A phenylalanine lies on a strand of the target, close to a histidine and a lysine-bearing loop, and two loops of the starting nanobody rest against it. The target is the preprotein translocase subunit SecA from Bacillaceae, possibly just one domain of it. All structures and effects described here come from computation, with no experiment behind them.

Target sequence: MFAVHFFEKKNLLLSQLLNRVPTEGEDLKIKGRKAKVTSVTNVDEKIVHVQVVVETVTKSKFVVDNAKKKKK

Starting nanobody: EVQLAESGGGLVEPGGSLRLSCAASGRTSHILIMGWGRQAPGKQRELVATITNGGDPAYVDSVKGRFTISRDNAKNTVYLQMNSLKPEDTAVYYCNADRLTYSDTYTFSWGQGTQVTVSS

Folding the sequences together gives this model.
């Protein structure tokens, strides 16, 4: 049993008690929203910080900024 | 550092109730999560409950419906109301806190513990 604290950057989204620790790259559902694990850090033997990116329907595309093609 | 001081433990009959308190002192700004763990003799410490600074609790299945975690953010204090206590709830109960520092790192601390004994 682990305490898993889910963060988006500095914002605490959710704290759960889970039998397993999420892994980097895993897809999750947090409060009904899709999220992807970007990093996992143990701060204690049973206490884990999980960074996620929470996706919305409009955020799922690779919107490549053409400005990068200008060598900047 | 955050320093945590538990109180409210004791001896109680099965079916009884106790209320634990844990006050944080020292560097108490931005305590995002507080919680409780417990350790019975000869066993590993296990988690019991957590609560966020927004007041959202989580519980392990063995205590759901019997234990209630709450916190007073102004006092940096977390509480555990334990009802319908069973002999298997006998343990040292430890408070914990997870704090975001100004340098954007997290510090995690356990308290010293308070004994709860449920015995007929």
């Amino acid at each position: 049993m682990f305490a898993v604290h889910f963060f988006e950057k500095k914002n605490l989204l959710l704290s759960q008690l889970l039998n397993r620790v999420p892994t980097e790259g895993e897809d999750l559902k947090i409060k009904g929203r899709k999220a992807k694990v970007t990093s996992v850090t143990n701060v204690d033997e049973k206490i884990v910080h999980v960074q996620v990116v929470v996706e919305t329907v409009t955020k799922s595309k690779f919107v490549v900024d053409n400005a990068k093609k200008k060598k900047k | 550092e955050v320093q945590l001081a538990e109180s409210g433990g004791g001896l109680v009959e099965p079916g009884g109730s106790l209320r634990l308190s844990c006050a944080a002192s020292g560097r108490t700004s931005h305590i995002l999560i507080m919680g409780w763990g417990r350790q019975a003799p000869g066993k590993q410490r296990e988690l019991v409950a957590t609560i966020t600074n927004g007041g959202d609790p989580a519980y392990v299945d063995s205590v759901k419906g019997r234990f209630t975690i709450s916190r007073d953010n102004a006092k940096n204090t977390v509480y555990l109301q334990m009802n319908s206590l069973k002999p298997e709830d006998t343990a040292v109960y430890y408070c914990n806190a997870d704090r975001l520092t100004y340098s954007d790192t997290y510090t995690f601390s356990w308290g010293q513990g308070t004994q709860v004994t449920v015995s007929s």

Numbering runs sequentially along each chain, without an antibody scheme. Each variant is built on the running best and compared with it.

## Positions 50 and 98

What happens with Thr50Leu/Asp98Val? Predicted binding is much weaker. The binder's Thr50 in CDR2 and Asp98 in CDR3 form hydrogen bonds to the target's Ser15 and His49, respectively. Leucine and valine side chains cannot do this, and the variant has no reliable modelled placement. Either loss could be responsible.

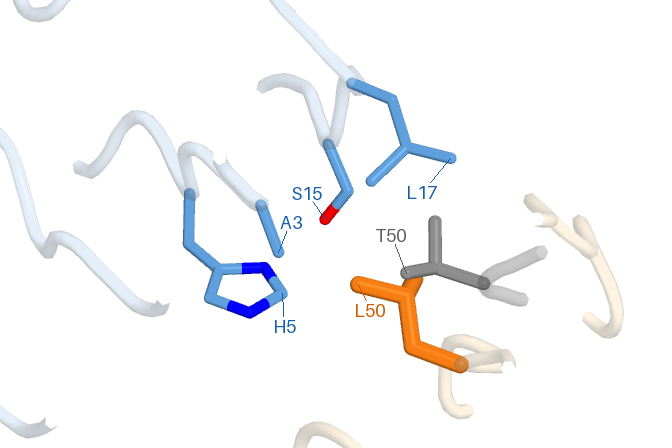
Thr50Leu near the target's Ala3, His5, Ser15 and Leu17, with the old side chain gray, the new one orange and the target blue. Here and below, any dashes link polar atoms that lie close in one sampled model; the text follows the consensus of the predictions, so the two can differ.

## Position 28

Does Thr28Ile in CDR1 make a difference? Predicted affinity is essentially unchanged. Neither side chain holds a lasting contact with the target, so the added hydrophobic surface has no evident partner. The starting design remains the running best.

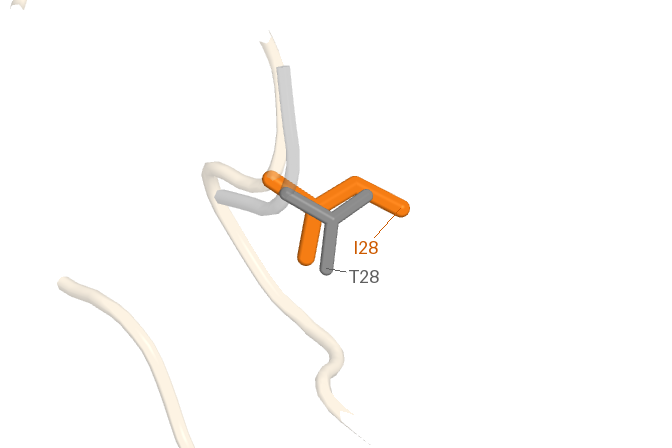
Thr28Ile, with no target residue close enough to draw.

## Positions 53 and 106

How does Asn53Asp/Tyr106Phe fare? It is computed to be favorable, and both replacements carry forward. Position 53 in CDR2 only grazes the target's Leu12, before and after. In CDR3, Phe106 keeps the tyrosine's contacts with the target's Phe7 and His49, so the hydroxyl seems dispensable. The binder's Leu100 also gains contact with the target's Lys10. Neither replacement can be credited alone.

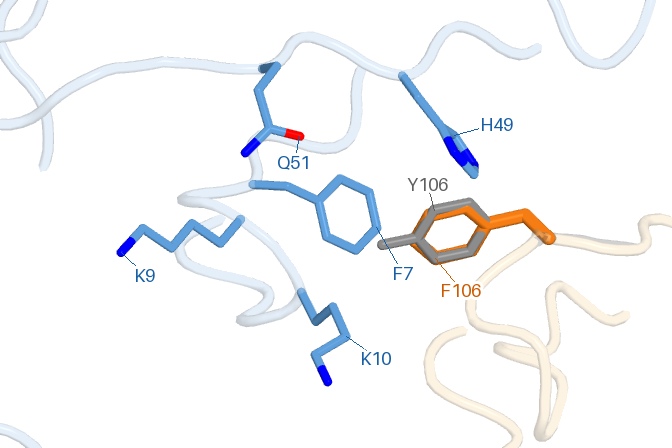
Tyr106Phe among the target's Phe7, Lys9, Lys10 and His49.

## Positions 104 and 106

What follows from Asp104Glu/Phe106Met in CDR3? Predicted affinity is far lower. Glu104 preserves the contact and salt bridge with the target's Lys10, and Met106 still meets its Phe7 and His49. The partners alone do not explain the drop, though a flexible methionine may fit them less well than a flat ring.

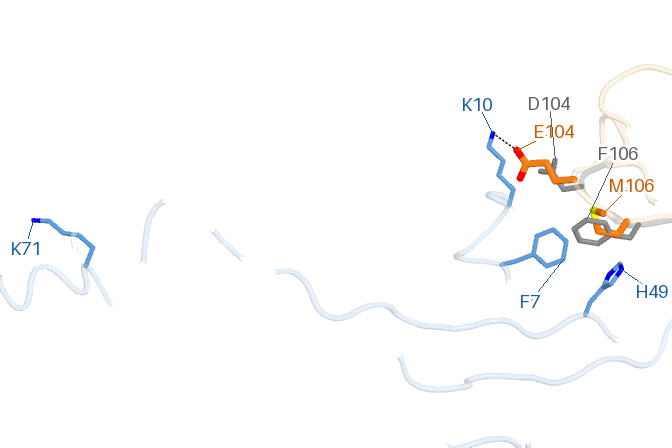
Asp104Glu/Phe106Met with the target's Phe7, Lys10, His49 and Lys71.

## Position 33

What does Ile33Val do in CDR1? Predicted binding stays about level, and isoleucine is retained. Valine is one carbon smaller but has the same branching near the backbone, and it still reaches the target's His5 and Leu12.

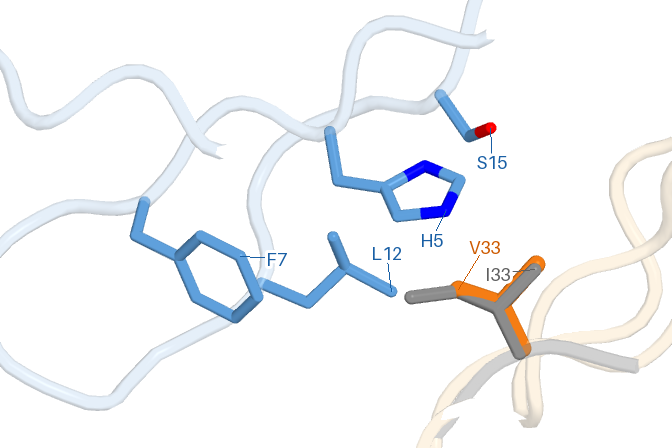
Ile33Val beside the target's His5, Phe7, Leu12 and Ser15.

## Positions 30 and 56

What about His30Lys/Asp56Glu? Predicted binding is stronger, and this becomes the running best. Position 30 in CDR1 has no persistent partner either way. In CDR2, Asp56 only brushes the target's Lys31, whereas the longer Glu56 forms a salt bridge with it. That extra reach is a plausible explanation, although the two replacements are not separated.

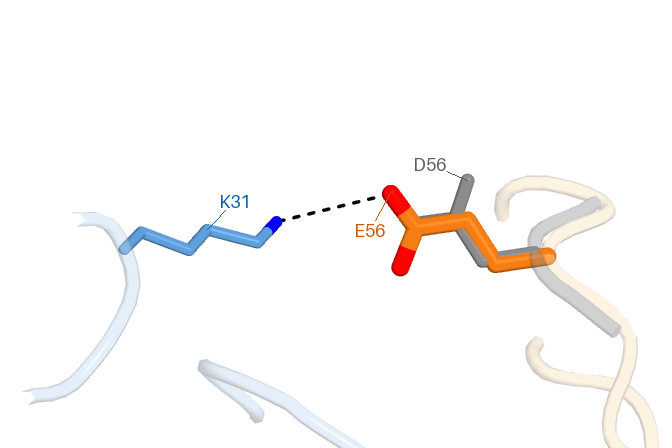
Asp56Glu and the target's Lys31.

## Positions 33 and 108

Where does Ile33Val/Phe108Leu lead? The pair is computed to be unfavorable. Val33 keeps the target's His5 and Leu12, and Leu108 in CDR3 keeps its Val43, Asp44 and Ile47.

The shifts come elsewhere. The binder's framework residues Leu47 and Trp110 lose packing against the target's Ile47 and Asp44, respectively. Meanwhile Leu47 gains the target's Leu17, and the binder's Thr50 recovers its hydrogen bond to Ser15. The smaller side chains together may seat the nanobody differently.

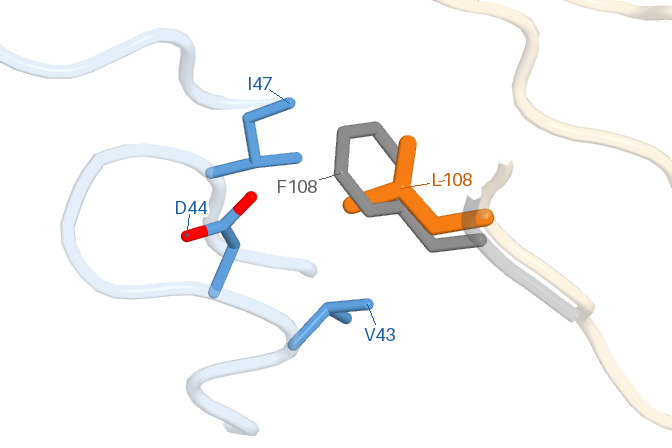
Phe108Leu against the target's Val43, Asp44 and Ile47.

## Positions 59 and 108

How does Tyr59Phe/Phe108Met compare? Predicted affinity is lower. Position 59 in CDR2 just skims the target's Leu17 with either ring. Met108 keeps the target's Ile47 but gives up Val43 and Asp44. Poorer coverage of this patch may be the cost, though Phe59 could contribute.

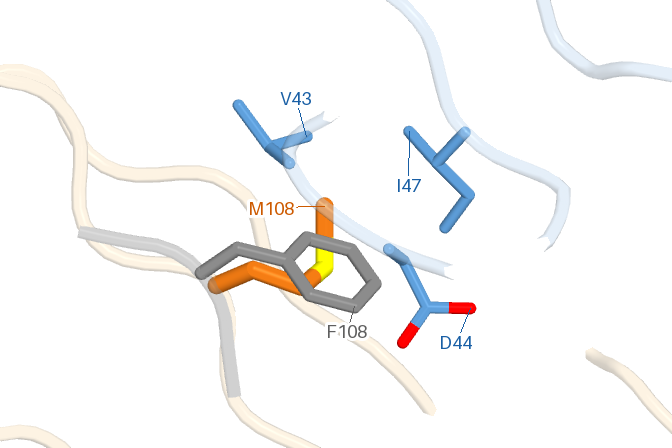
Phe108Met with the target's Val43, Asp44 and Ile47.

## Positions 33 and 58

What comes of Ile33Leu/Ala58Gly? Predicted binding is far weaker. Leu33 still touches the target's His5 and Leu12, but Gly58 in CDR2, lacking alanine's methyl group, hardly reaches its Leu17. The binder's Leu32 also loses Phe7, and Glu56 loses its salt bridge to Lys31. Altered branching or a looser backbone might disturb the loops, and this pair cannot tell us which.

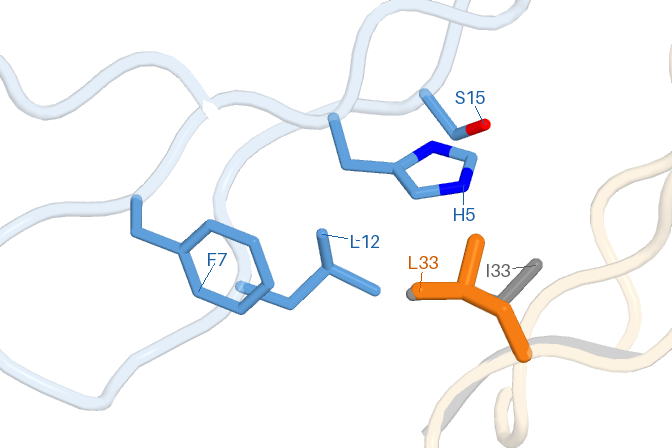
Ile33Leu near the target's His5, Phe7, Leu12 and Ser15.

## Position 29

And Ser29Gly in CDR1? Predicted affinity is higher, so Gly29 joins the running best. Neither residue holds on to the target, but the binder's Asp98 now nestles against the target's His49. Glycine may let the loop settle differently, an indirect effect that the contacts do not establish.

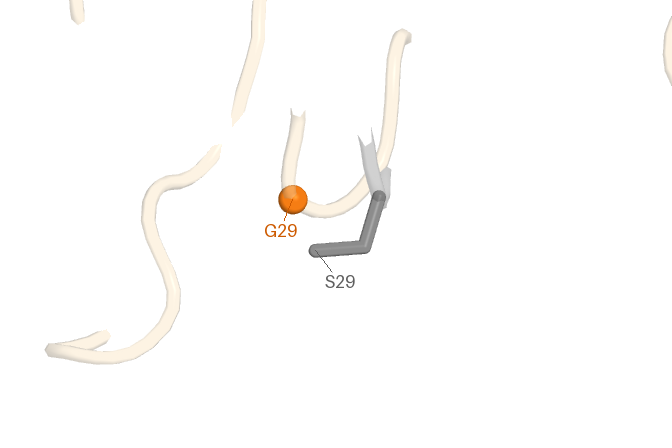
Ser29Gly, with no target residue near enough to show.

## Positions 33 and 106

What is the effect of Ile33Glu/Phe106Leu? It is computed to be highly unfavorable. In the running best, Ile33 meets the target's His5 and Leu12, while Phe106 spans its Phe7, Lys10 and His49. The variant cannot be placed with confidence, so its contacts are unknown. A charge beside Leu12 and the loss of the ring are both possible causes.

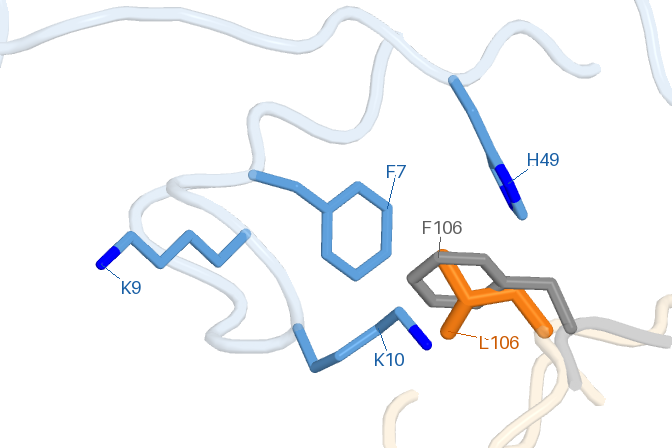
Phe106Leu with the target's Phe7, Lys9, Lys10 and His49.

## Position 33 alongside Gly29

How does Ile33Val behave on the present running best? Predicted binding again shows no real change. Both side chains touch the target's His5 and Leu12, suggesting that isoleucine's extra carbon adds little.

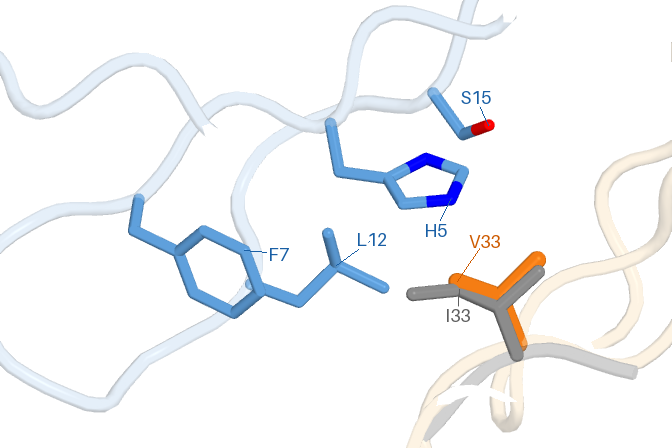
Ile33Val with the target's His5, Phe7, Leu12 and Ser15.

## Positions 105 and 108

What does Thr105Arg/Phe108Leu bring to CDR3? It is computed to be roughly neutral and is not kept. Position 105 has no stable partner before or after, and Leu108 maintains the target's Val43, Asp44 and Ile47. Leucine can apparently serve here in some settings, so the earlier drop with Ile33Val/Phe108Leu cannot simply be assigned to it.

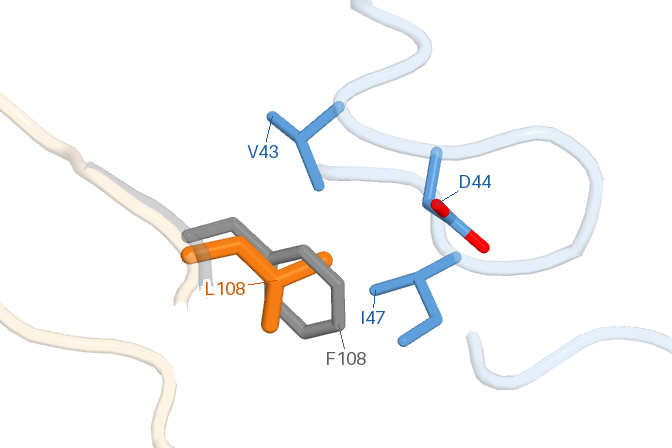
Phe108Leu beside the target's Val43, Asp44 and Ile47.

## Positions 56 and 106

What happens with Glu56Gln/Phe106Asn? Predicted affinity is much lower. Uncharged Gln56 loses the salt bridge to the target's Lys31 and finds no lasting substitute. The small, polar Asn106 keeps the target's His49 but lets go of Phe7 and Lys10. Both losses may count, in unknown proportions.

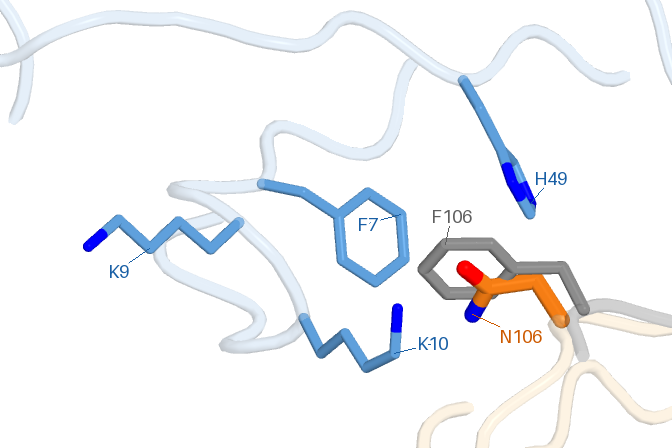
Phe106Asn among the target's Phe7, Lys9, Lys10 and His49.

## Position 28 alongside Gly29

Does Thr28Ile matter with glycine next door? Predicted affinity is about the same. As before, neither threonine nor isoleucine engages the target consistently, and Thr28 stays.

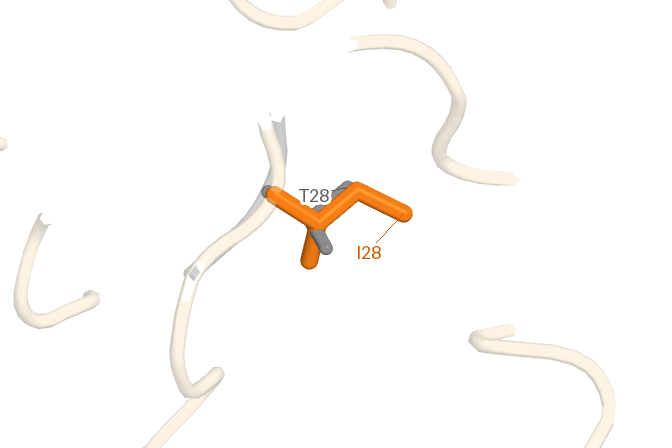
Thr28Ile, with no target residue within drawing range.

## Positions 33 and 54

What should we expect of Ile33Val/Gly54Ala? Predicted binding holds roughly steady. Val33 retains the target's His5 and Leu12, and position 54 in CDR2 has no regular partner with either residue. The binder's Asp98 picks up the target's His5, but this does not displace the running best.

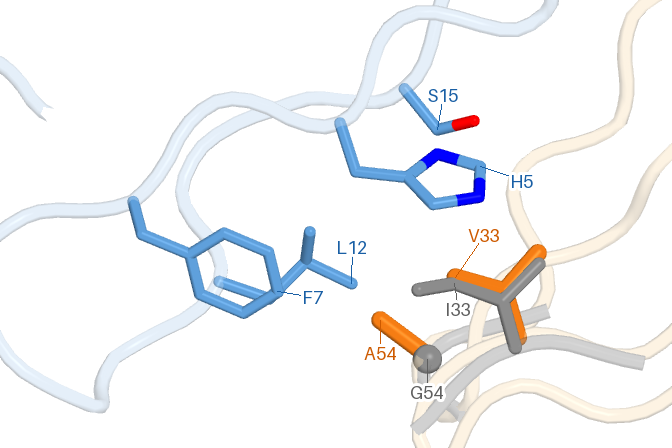
Ile33Val/Gly54Ala with the target's His5, Phe7, Leu12 and Ser15.

## Position 106

What does Phe106Met do by itself? Predicted binding is much weaker. Methionine still reaches the target's Phe7 and His49 but loses Lys10. With the replacement isolated, we can infer that hydrophobicity is not enough here: a broad, rigid ring probably suits these ring-bearing neighbours better. This could also account for the result with Asp104Glu/Phe106Met.

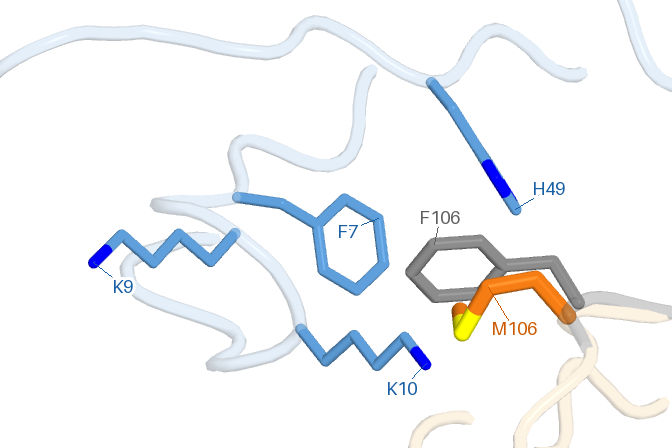
Phe106Met near the target's Phe7, Lys9, Lys10 and His49.

## Positions 33 and 98

How does Ile33Thr/Asp98Tyr turn out? Predicted affinity barely moves, and the running best stands. The more polar Thr33 keeps the target's His5 but loses Leu12. Tyr98 preserves the contact and hydrogen bond with the target's His49 and adds Phe7 and Val43.

Elsewhere, the binder's Leu32 gains Leu12, Thr50 gains Leu17, and Leu47 loses Lys46. These gains and losses may cancel.

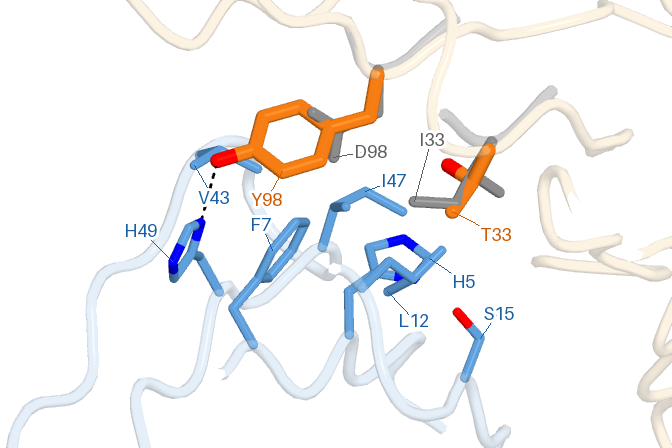
Ile33Thr/Asp98Tyr with the target's His5, Phe7, Leu12, Val43 and His49.

## What the target asks of a binder

The best design overall carries Ser29Gly/His30Lys/Asn53Asp/Asp56Glu/Tyr106Phe. Its predicted binding is much stronger than that of the starting nanobody, and its interface is modelled with confidence.

Final nanobody: EVQLAESGGGLVEPGGSLRLSCAASGRTGKILIMGWGRQAPGKQRELVATITDGGEPAYVDSVKGRFTISRDNAKNTVYLQMNSLKPEDTAVYYCNADRLTYSDTFTFSWGQGTQVTVSS

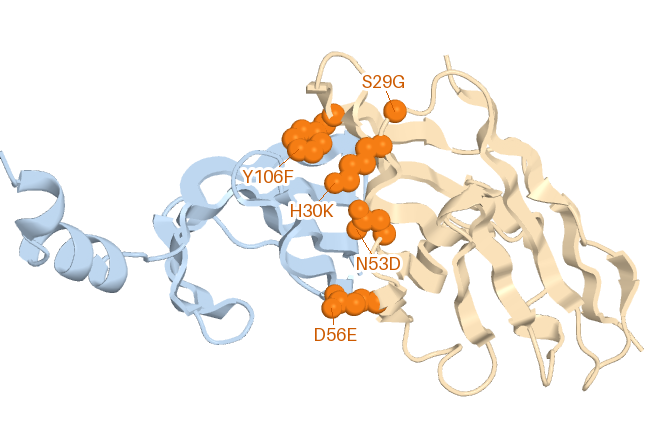
The whole final complex, with the target pale blue, the binder pale orange and the side chains that differ from the start as orange spheres.

The predictions favor an aromatic ring at binder position 106, against the target's Phe7, Lys10 and His49. Position 108 suits a bulky hydrophobic side chain covering Val43, Asp44 and Ile47, with phenylalanine the safer choice. Position 33 takes isoleucine or valine against His5 and Leu12.

Among polar contacts, they favor glutamate at 56, reaching the target's Lys31, and a hydrogen-bonding side chain at 98 for His49, though neither is tested alone. Away from direct contact, glycine is preferred to serine at 29.

The binder's Leu32, Thr52, Ala58, Leu100 and Asp104 support this interface, the last now through packing and a backbone hydrogen bond with the target's Lys10. In the framework, Leu47 meets the target's Phe2, Ala3, Lys46 and Ile47, and Trp110 hydrogen-bonds to Asp44.

The predictions argue most clearly against giving up the ring at 106. On evidence from paired replacements only, they also discourage methionine at 108, leucine or glutamate at 33, glycine at 58, removing the charge at 56, and making 50 and 98 both nonpolar.